The target is a DUF4286 family protein from Paraburkholderia: MKRHALIVFSNPVPGRESEFNEWYSQRHIQDVLEVPGFLSAQRFRLAQDDANAQWQYLAIYEFEAELPEGVLAELFNRAGSARMVLSDAMDMQHYSATPWVAITEKLGANPNPNPNPNPNR

The starting binder is a nanobody, numbered sequentially along its chain: QVQLQESGGGLVQAGGSLRLSCAASGRTSILFATGWFRQAPGKEREFVAAIFWYLGGTKYVDSVKGRFTISRDNSKNTVYLEMNSLKPEDTAVYYCGARSFYNNDSSDFDPIDYWGQGTQVTVSS

Predicted starting complex, target first:
């Protein structure tokens, strides 16, 4: 099993930003976390206002799988069903959703790292 | 590997309707988007419509908006193109194309990872 991230960039339909955020934050990310293999979810908004930016919102999910499709296929099966209702307040013409595989351990700000980060020291 | 097989083409009078099907087989769990392109004699292949798996968005070329509808049936790994109010200028070979989520693109339906062999649609006046 390997850790992965699903990086999702999106925008609301103009004039429906409050509806978009309510659905996404109160419903969608919890529905994604119910998919077996998902570990965490966090939403972000673009930190500095820029009306010309391609993406205004970001969702970051972490999941464990041998290969991304082992988890993401179930996400895709649920999307749009009663188990994962989608909102038409999201701009579905322009979004990005891409899996990434971890190449390091997840390190925190804790100053006590892996006990043997350099076995020859 | 993914294989795509189109069906549902044929000859129809102007104003008529057809439904194209694109059945996917093989490693279909990696697919992120599926759509339709068409190529008329002497012209470049052009985008017609696409549907995306996760967030369910659809895209259409302007000339078919309101007349064509793309949809999917995940239980059969099949994407449909319902074509209504057909015009002679819709005459073309229609190709199914699919993209894997490993091809790291947003809502853009290009480049295409897998192609079908095409099905002929002919609209007579």
């Amino acid at each position: 099993m390997k850790r992965h991230a699903l990086i999702v960039f999106s925008n609301p339909v103009p004039g429906r930003e409050s509806e978009f955020n309510e659905w996404y934050s109160q419903r969608h990310i919890q529905d994604v976390l119910e998919v077996p293999g998902f570990l965490s979810a966090q939403r972000f908004r673009l930190a500095q206002d820029d009306a010309n930016a391609q993406w205004q919102y970001l969702a970051i999910y972490e999941f464990e799988a041998e290969l991304p499709e082992g988890v993401l296929a179930e996400l895709f099966n649920r999307a749009g069903s009663a188990r994962m209702v989608l909102s038409d307040a999201m701009d579905m013409q322009h979004y990005s959703a891409t899996p990434w595989v971890a190449i390091t351990e997840k390190l925190g700000a804790n100053p006590n790292p892996n006990p043997n980060p350099n076995p020859n020291r | 590997q993914v294989q795509l097989q189109e069906s549902g083409g044929g000859l129809v009078q102007a104003g008529g309707s057809l439904r194209l099907s694109c059945a996917a087989s093989g490693r279909t769990s990696i697919l992120f988007a599926t759509g339709w392109f068409r190529q008329a004699p002497g012209k470049e292949r052009e985008f017609v419509a696409a549907i995306f798996w996760y967030l369910g968005g659809t895209k259409y070329v302007d000339s078919v908006k309101g007349r064509f509808t793309i949809s999917r049936d995940n239980s059969k790994n099949t994407v449909y193109l319902e074509m209504n109010s057909l015009k002679p200028e819709d005459t073309a070979v229609y190709y199914c194309g699919a993209r894997s989520f490993y091809n790291n693109d947003s809502s853009d339906f290009d480049p295409i990872d897998y192609w079908g062999q095409g099905t002929q649609v002919t609209v007579s006046s």

All structures here are computer models, and the effects on binding are predicted from them rather than measured.

What happens with Gly57→Thr, in the binder's CDR2? Predicted affinity falls sharply. Glycine only grazes the target's Met92, and with threonine the binder cannot be placed reliably. The loop may need glycine's small size or flexibility.

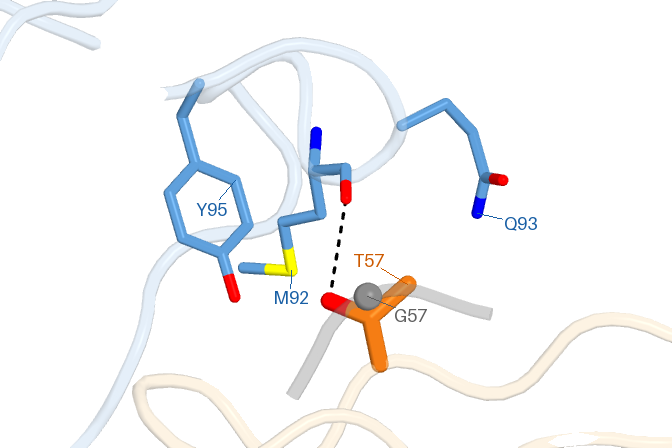
Gly57→Thr near Met92, Gln93 and Tyr95, with the old residue gray, the new one orange and the target blue. The close-ups each come from a single predicted structure, whose polar contacts are dashed; the text goes by what most predictions agree on, which may be fewer bonds.

How does an unbranched side chain, Gly57→Met, compare? It too scores far below the starting design. Again no dependable binding arrangement emerges, which suggests that the difficulty goes beyond threonine's branching.

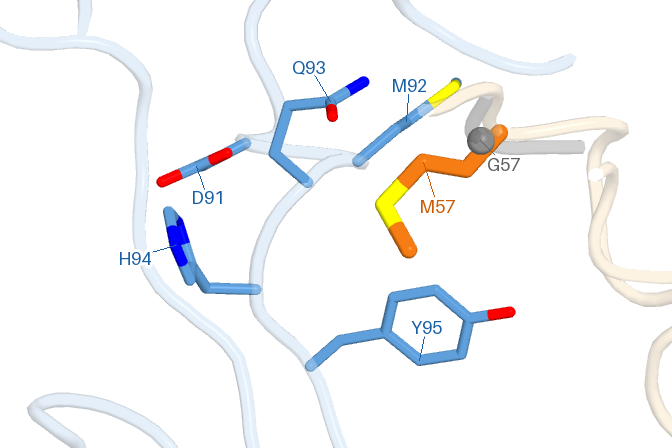
Gly57→Met, laid onto the earlier pose, beside target residues Asp91 to Tyr95.

What about Tyr102→Leu, in CDR3? This variant is expected to be a much weaker binder. Tyrosine rests against the target's Pro68 and hydrogen-bonds to Glu69. Leucine offers neither ring nor hydroxyl, and the binder's position becomes uncertain.

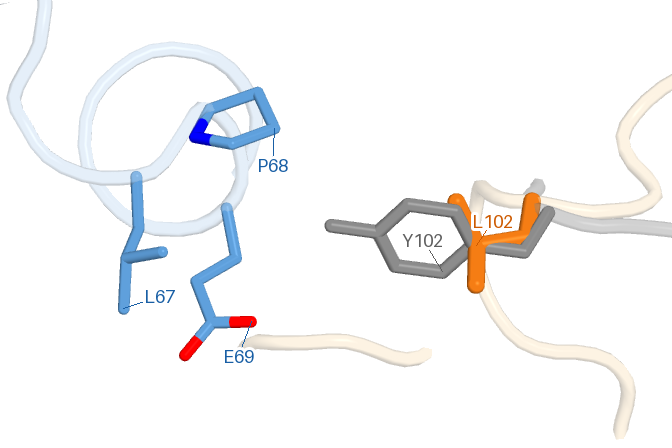
Tyr102→Leu beside target Leu67, Pro68 and Glu69.

What comes of combining Leu55→Phe, Arg99→Lys, Phe101→Met and Asp105→Trp? The modelled interface improves, and this becomes the best design so far. In CDR2, Phe55 keeps leucine's contacts with target Leu86, Met90 and Tyr95 and adds Val8 and His28, plausibly filling a largely hydrophobic pocket better. In CDR3, Met101 retains target Glu69, Leu72 and Pro99 but gives up Pro68 and Phe76. Trp105 brushes the target's Trp55 and Ser96, while position 99 still has no lasting contact. No single edit can take the credit.

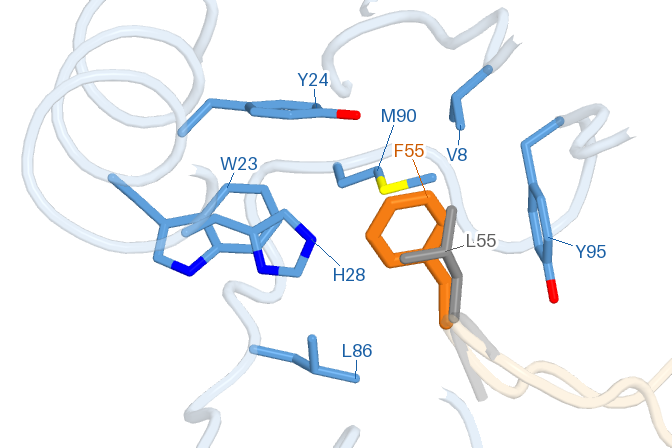
Leu55→Phe among target Val8, His28, Leu86, Met90 and Tyr95.

With those edits carried forward, what do Met101→Gln and Tyr102→Phe do? They are expected to reduce affinity greatly. Gln101 trades target Glu69, Leu72 and Pro99 for Thr98, and Phe102 loses both tyrosine's packing and its hydrogen bond. Added polarity at 101, the missing hydroxyl at 102, or both could be responsible.

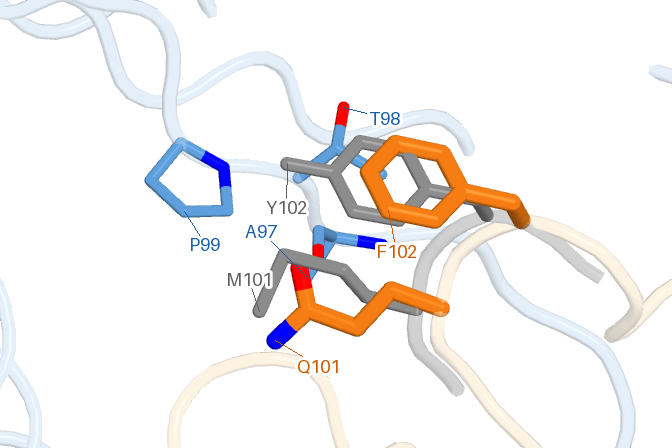
Met101→Gln and Tyr102→Phe near target Ala97, Thr98 and Pro99, with the old binder laid onto the new pose.

And Met101→Arg alone? Predicted affinity falls steeply. Arginine finds no stable partner, and the binder's Ile30, Phe32 and Tyr102 lose packing, although its Arg72 gains a hydrogen bond. A charged group probably suits the nonpolar surface of target Leu72 and Pro99 poorly.

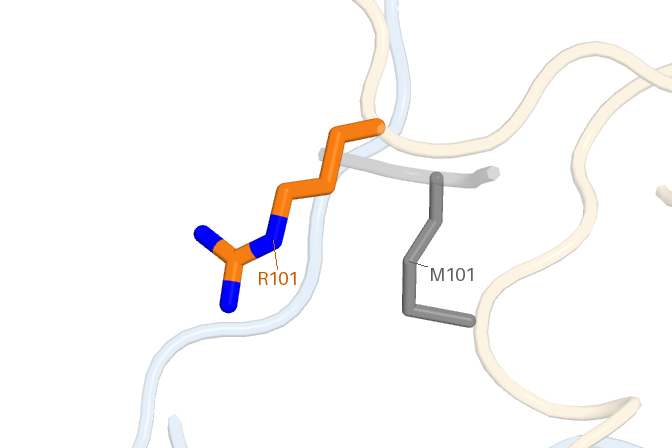
Met101→Arg, with the old binder laid onto the new pose and no target residue close enough to draw.

How does the binder respond to Ser29→Ile in CDR1 with Tyr54→Ile in CDR2? The modelled interface deteriorates badly. Position 29 skims target Glu69 either way. Tyr54, however, hydrogen-bonds to target His28 and reaches Val8, Leu75, Phe76, Ala79 and Ala97, whereas isoleucine keeps only Phe76 and Ala97. That makes 54 the likelier cause, though the salt bridge from binder Arg27 to target Glu69 also disappears.

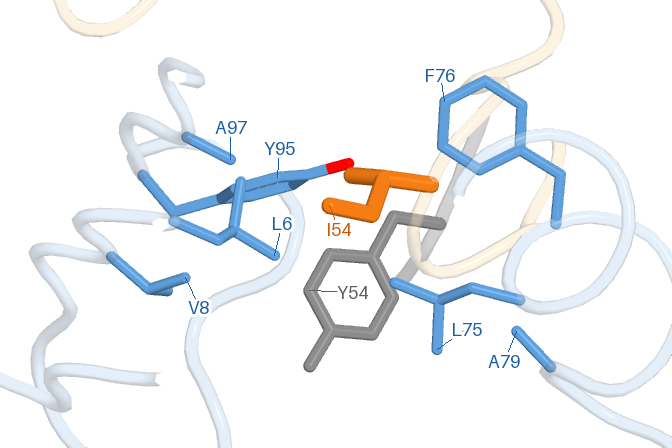
Tyr54→Ile among target Leu75, Phe76, Ala79 and Ala97.

What if Phe52→Val and Tyr54→Arg accompany the reversions Phe55→Leu and Met101→Phe? The variant scores far below the best design so far. Its placement is too uncertain for contacts to be read. Since the starting design accommodates Leu55 and Phe101, suspicion falls on the rings removed at 52 and especially the well-connected 54.

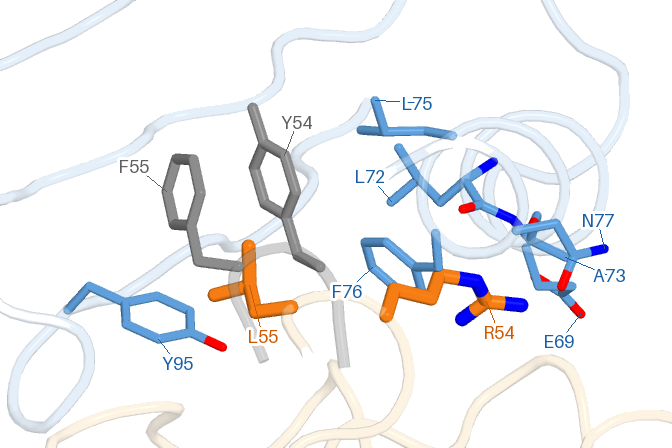
Tyr54→Arg and Phe55→Leu, laid onto the earlier pose, with target Leu72, Leu75, Phe76 and Tyr95.

Where do Ser29→Pro, Ile30→Val, Phe52→Ile and Ser107→Asp lead? Predicted affinity falls. Val30 adds target Leu72 and Phe76, and Ile52 settles against Tyr95, but binder Phe32 and Met101 lose their hold on Phe76 and Leu72, respectively. In CDR3, Asp107 swaps serine's hydrogen bond to the target's Gln93 backbone for contact with His94. The gains apparently do not cover the losses.

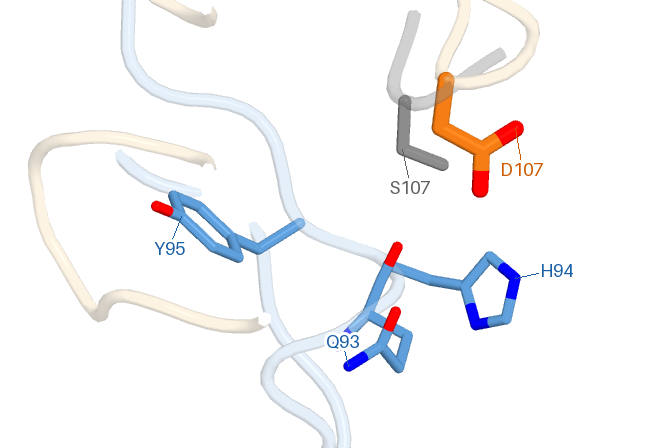
Ser107→Asp beside target Gln93, His94 and Tyr95.

What does Gly56→Trp do in CDR2? It is expected to reduce affinity. Glycine's backbone hydrogen-bonds to target Tyr95, while tryptophan instead bonds to the Ala79 backbone and lies against Ala79 and Gly80. The original backbone link may be worth more than the added surface.

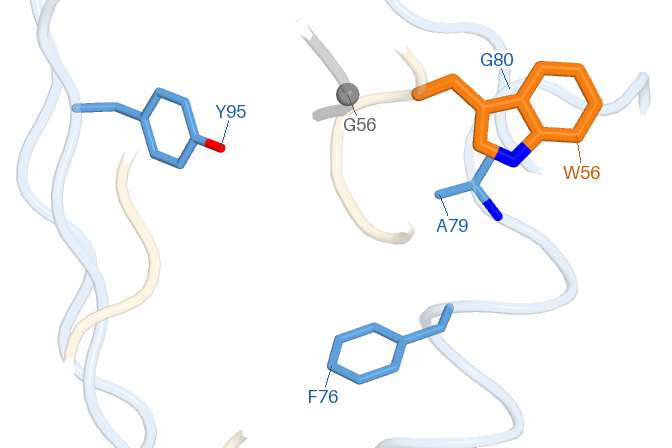
Gly56→Trp with target Phe76, Ala79, Gly80 and Tyr95.

And Gly56→Ile, Gly57→Tyr, Lys59→Leu and Ser107→Gln together? The modelled interface deteriorates severely. Ile56 loses the bond to target Tyr95, Tyr57 merely grazes Gln93, and Leu59 loses lysine's faint contact there. Gln107 bonds to the target backbone at Met92 instead of Gln93, and binder Phe55 parts from target Leu86. Replacing both glycines plausibly distorts CDR2.

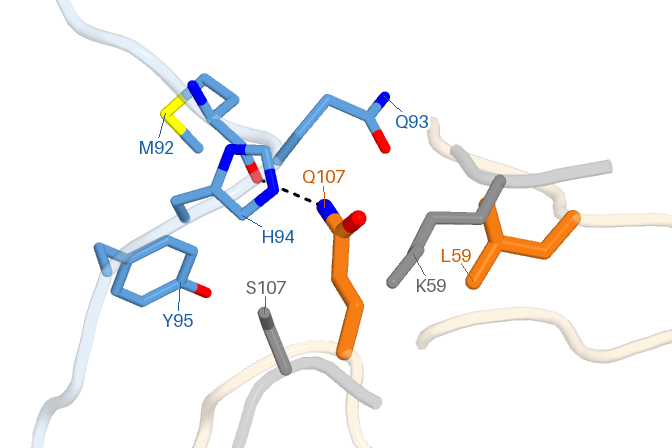
Ser107→Gln and Lys59→Leu near target residues Met92 to Tyr95.

What about Thr34→Ile in CDR1 with Ile112→Val in CDR3? Predicted affinity rises, and both edits join the best design so far. Neither position steadily touches the target before or after, so contacts do not explain the gain. Better support for the loops is one possibility.

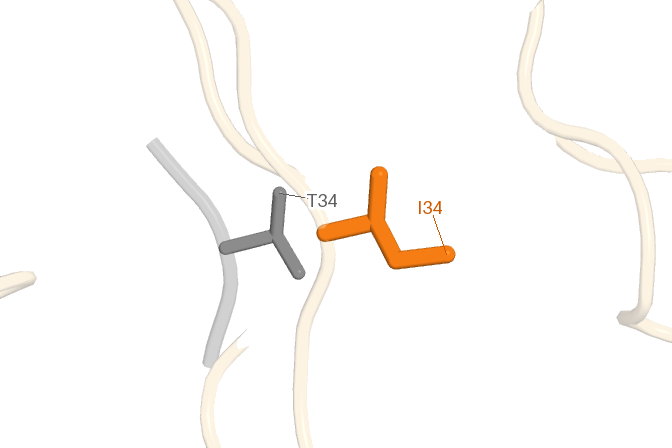
Thr34→Ile, with no target residue close enough to draw.

What difference does a hydroxyl make in Phe55→Tyr? The variant is expected to be a weaker binder. Tyrosine keeps most of the ring's contacts and hydrogen-bonds to target His28, but it loses target Trp23, and binder Tyr54 no longer nestles against His28. This pocket seems to prefer a wholly nonpolar ring.

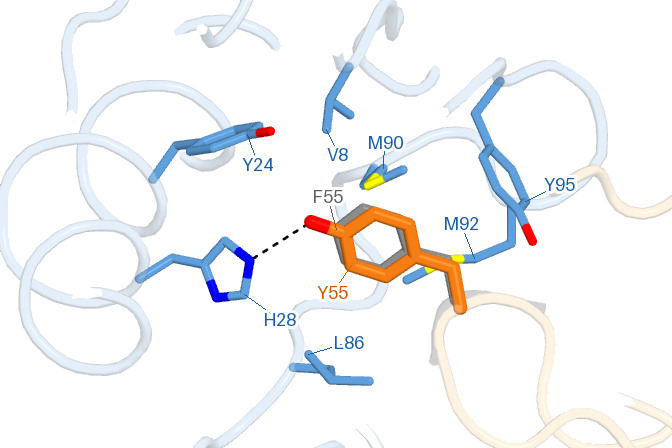
Phe55→Tyr among target His28, Leu86, Met90, Met92 and Tyr95.

Next door, how does Tyr54→Lys fare? It scores far below the best design so far. Lysine hydrogen-bonds to the target backbone at Phe76, Asn77 and Ala79 but abandons His28 and Leu75. The binder shifts, and its Ser29 and Ile30 leave target Glu69. A flexible, charged chain appears unable to anchor it as tyrosine does.

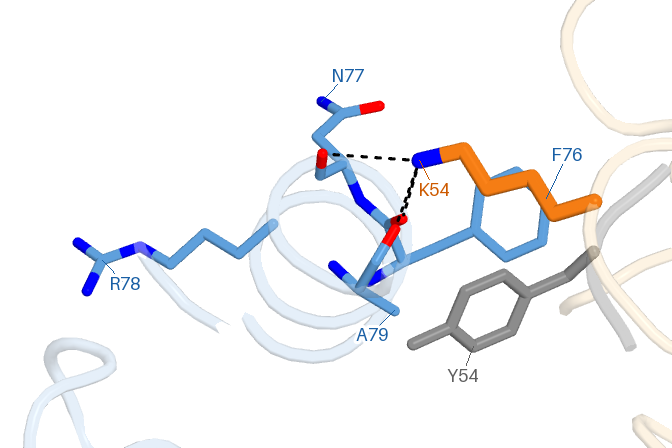
Tyr54→Lys near target residues Phe76 to Ala79, with the old binder laid onto the new pose.

What follows from Tyr102→Trp with Ser107→Arg? The modelled interface deteriorates. Tryptophan spreads onto target His4, Leu72 and Pro99 but forfeits the hydrogen bond to Glu69. Arg107 still bonds to target Gln93 and also leans on Tyr95. The lost Glu69 bond fits the other results at 102, although this pair does not isolate it.

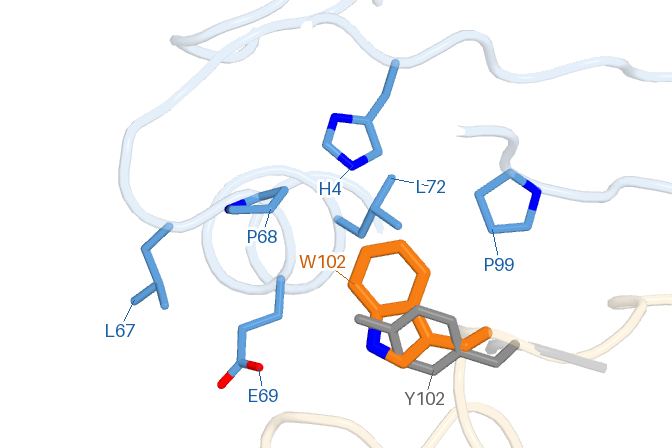
Tyr102→Trp among target His4, Pro68, Glu69, Leu72 and Pro99.

How about Ser29→Lys, in CDR1? This edit is expected to enhance affinity, and it is carried forward. Serine contacts only target Glu69, while lysine also reaches Ala73 on the same helix. A positive charge near the glutamate may help, though no salt bridge from Lys29 is seen.

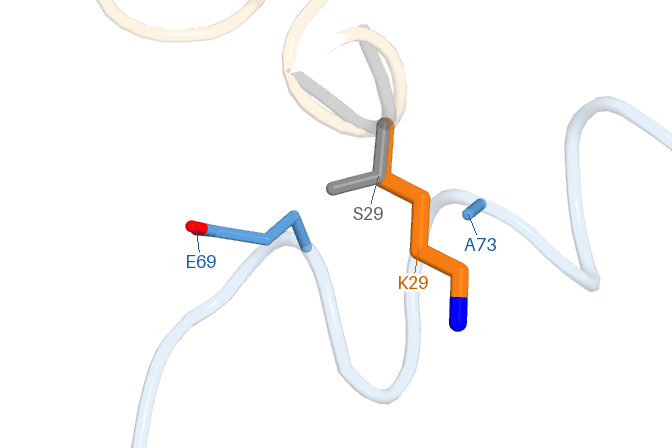
Ser29→Lys beside target Glu69 and Ala73.

What does Ser107→Phe do alone? Predicted affinity is essentially unchanged, so serine stays. Phenylalanine remains against target Gln93 without the hydrogen bond to its backbone, suggesting that this bond is dispensable or that the ring makes up for it.

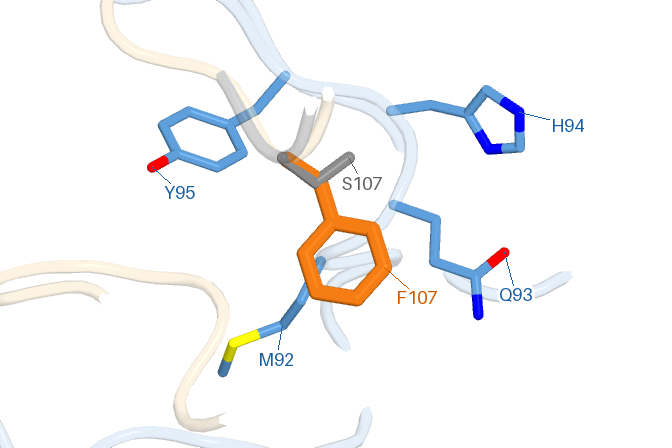
Ser107→Phe beside target residues Met92 to Tyr95.

And Asn104→Met, also in CDR3? Predicted affinity falls a long way. Asparagine hydrogen-bonds to Ser96 and Thr98 on a target strand, whereas methionine contacts Phe76 and Ala97 and pairs with the latter's backbone. Binder Trp105, by now lying against target Leu6 and Leu72, loses both. Asparagine may hold the loop so that its neighbour can pack.

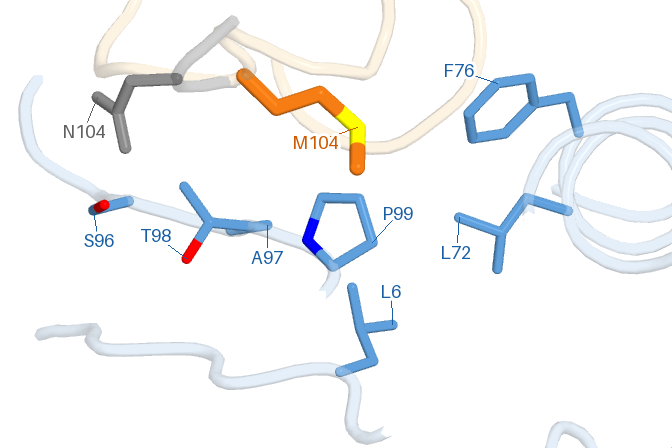
Asn104→Met with target Phe76, Ser96, Ala97 and Thr98.

The best design overall carries Ser29→Lys, Thr34→Ile, Leu55→Phe, Arg99→Lys, Phe101→Met, Asp105→Trp and Ile112→Val. Its interface is modelled with confidence, and it is expected to be a much stronger binder than the starting design.

Its sequence is: QVQLQESGGGLVQAGGSLRLSCAASGRTKILFAIGWFRQAPGKEREFVAAIFWYFGGTKYVDSVKGRFTISRDNSKNTVYLEMNSLKPEDTAVYYCGAKSMYNNWSSDFDPVDYWGQGTQVTVSS

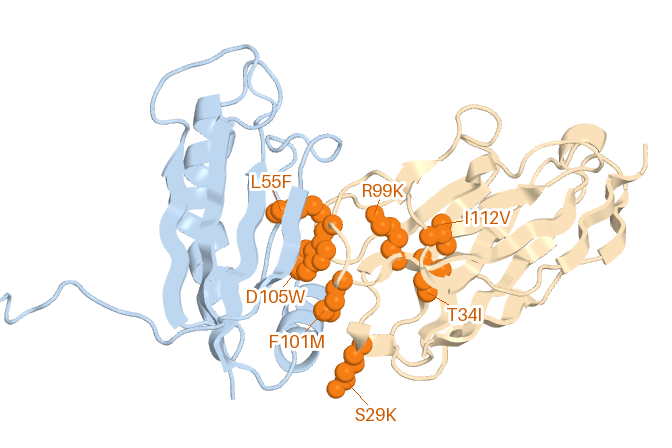
The final complex, with the target pale blue, the binder pale orange and the changed side chains as orange spheres.

What, then, does this target want? The predictions favor aromatic side chains on its hydrophobic surfaces. Binder Phe55 sits among target Trp23, Leu86, Met90 and Tyr95, and binder Tyr54 covers target Leu75 and Phe76 while bonding to His28. The binder's Phe32, Trp53 and Trp105 also gather around target Phe76, though none is tested alone.

Around target Glu69, the predictions favor a salt bridge from Arg27, a long positive side chain at 29, tyrosine's hydrogen bond at 102 and a nonpolar residue at 101. Along the target strand from Tyr95 to Thr98, they favor asparagine at binder position 104, with glycines nearby at 56 and 57.

They disfavor bulk at those glycines, positive charge at 54 or 101, a hydroxyl on the ring at 55, and trading the hydrogen bonds of Tyr102 or Asn104 for more hydrophobic contact.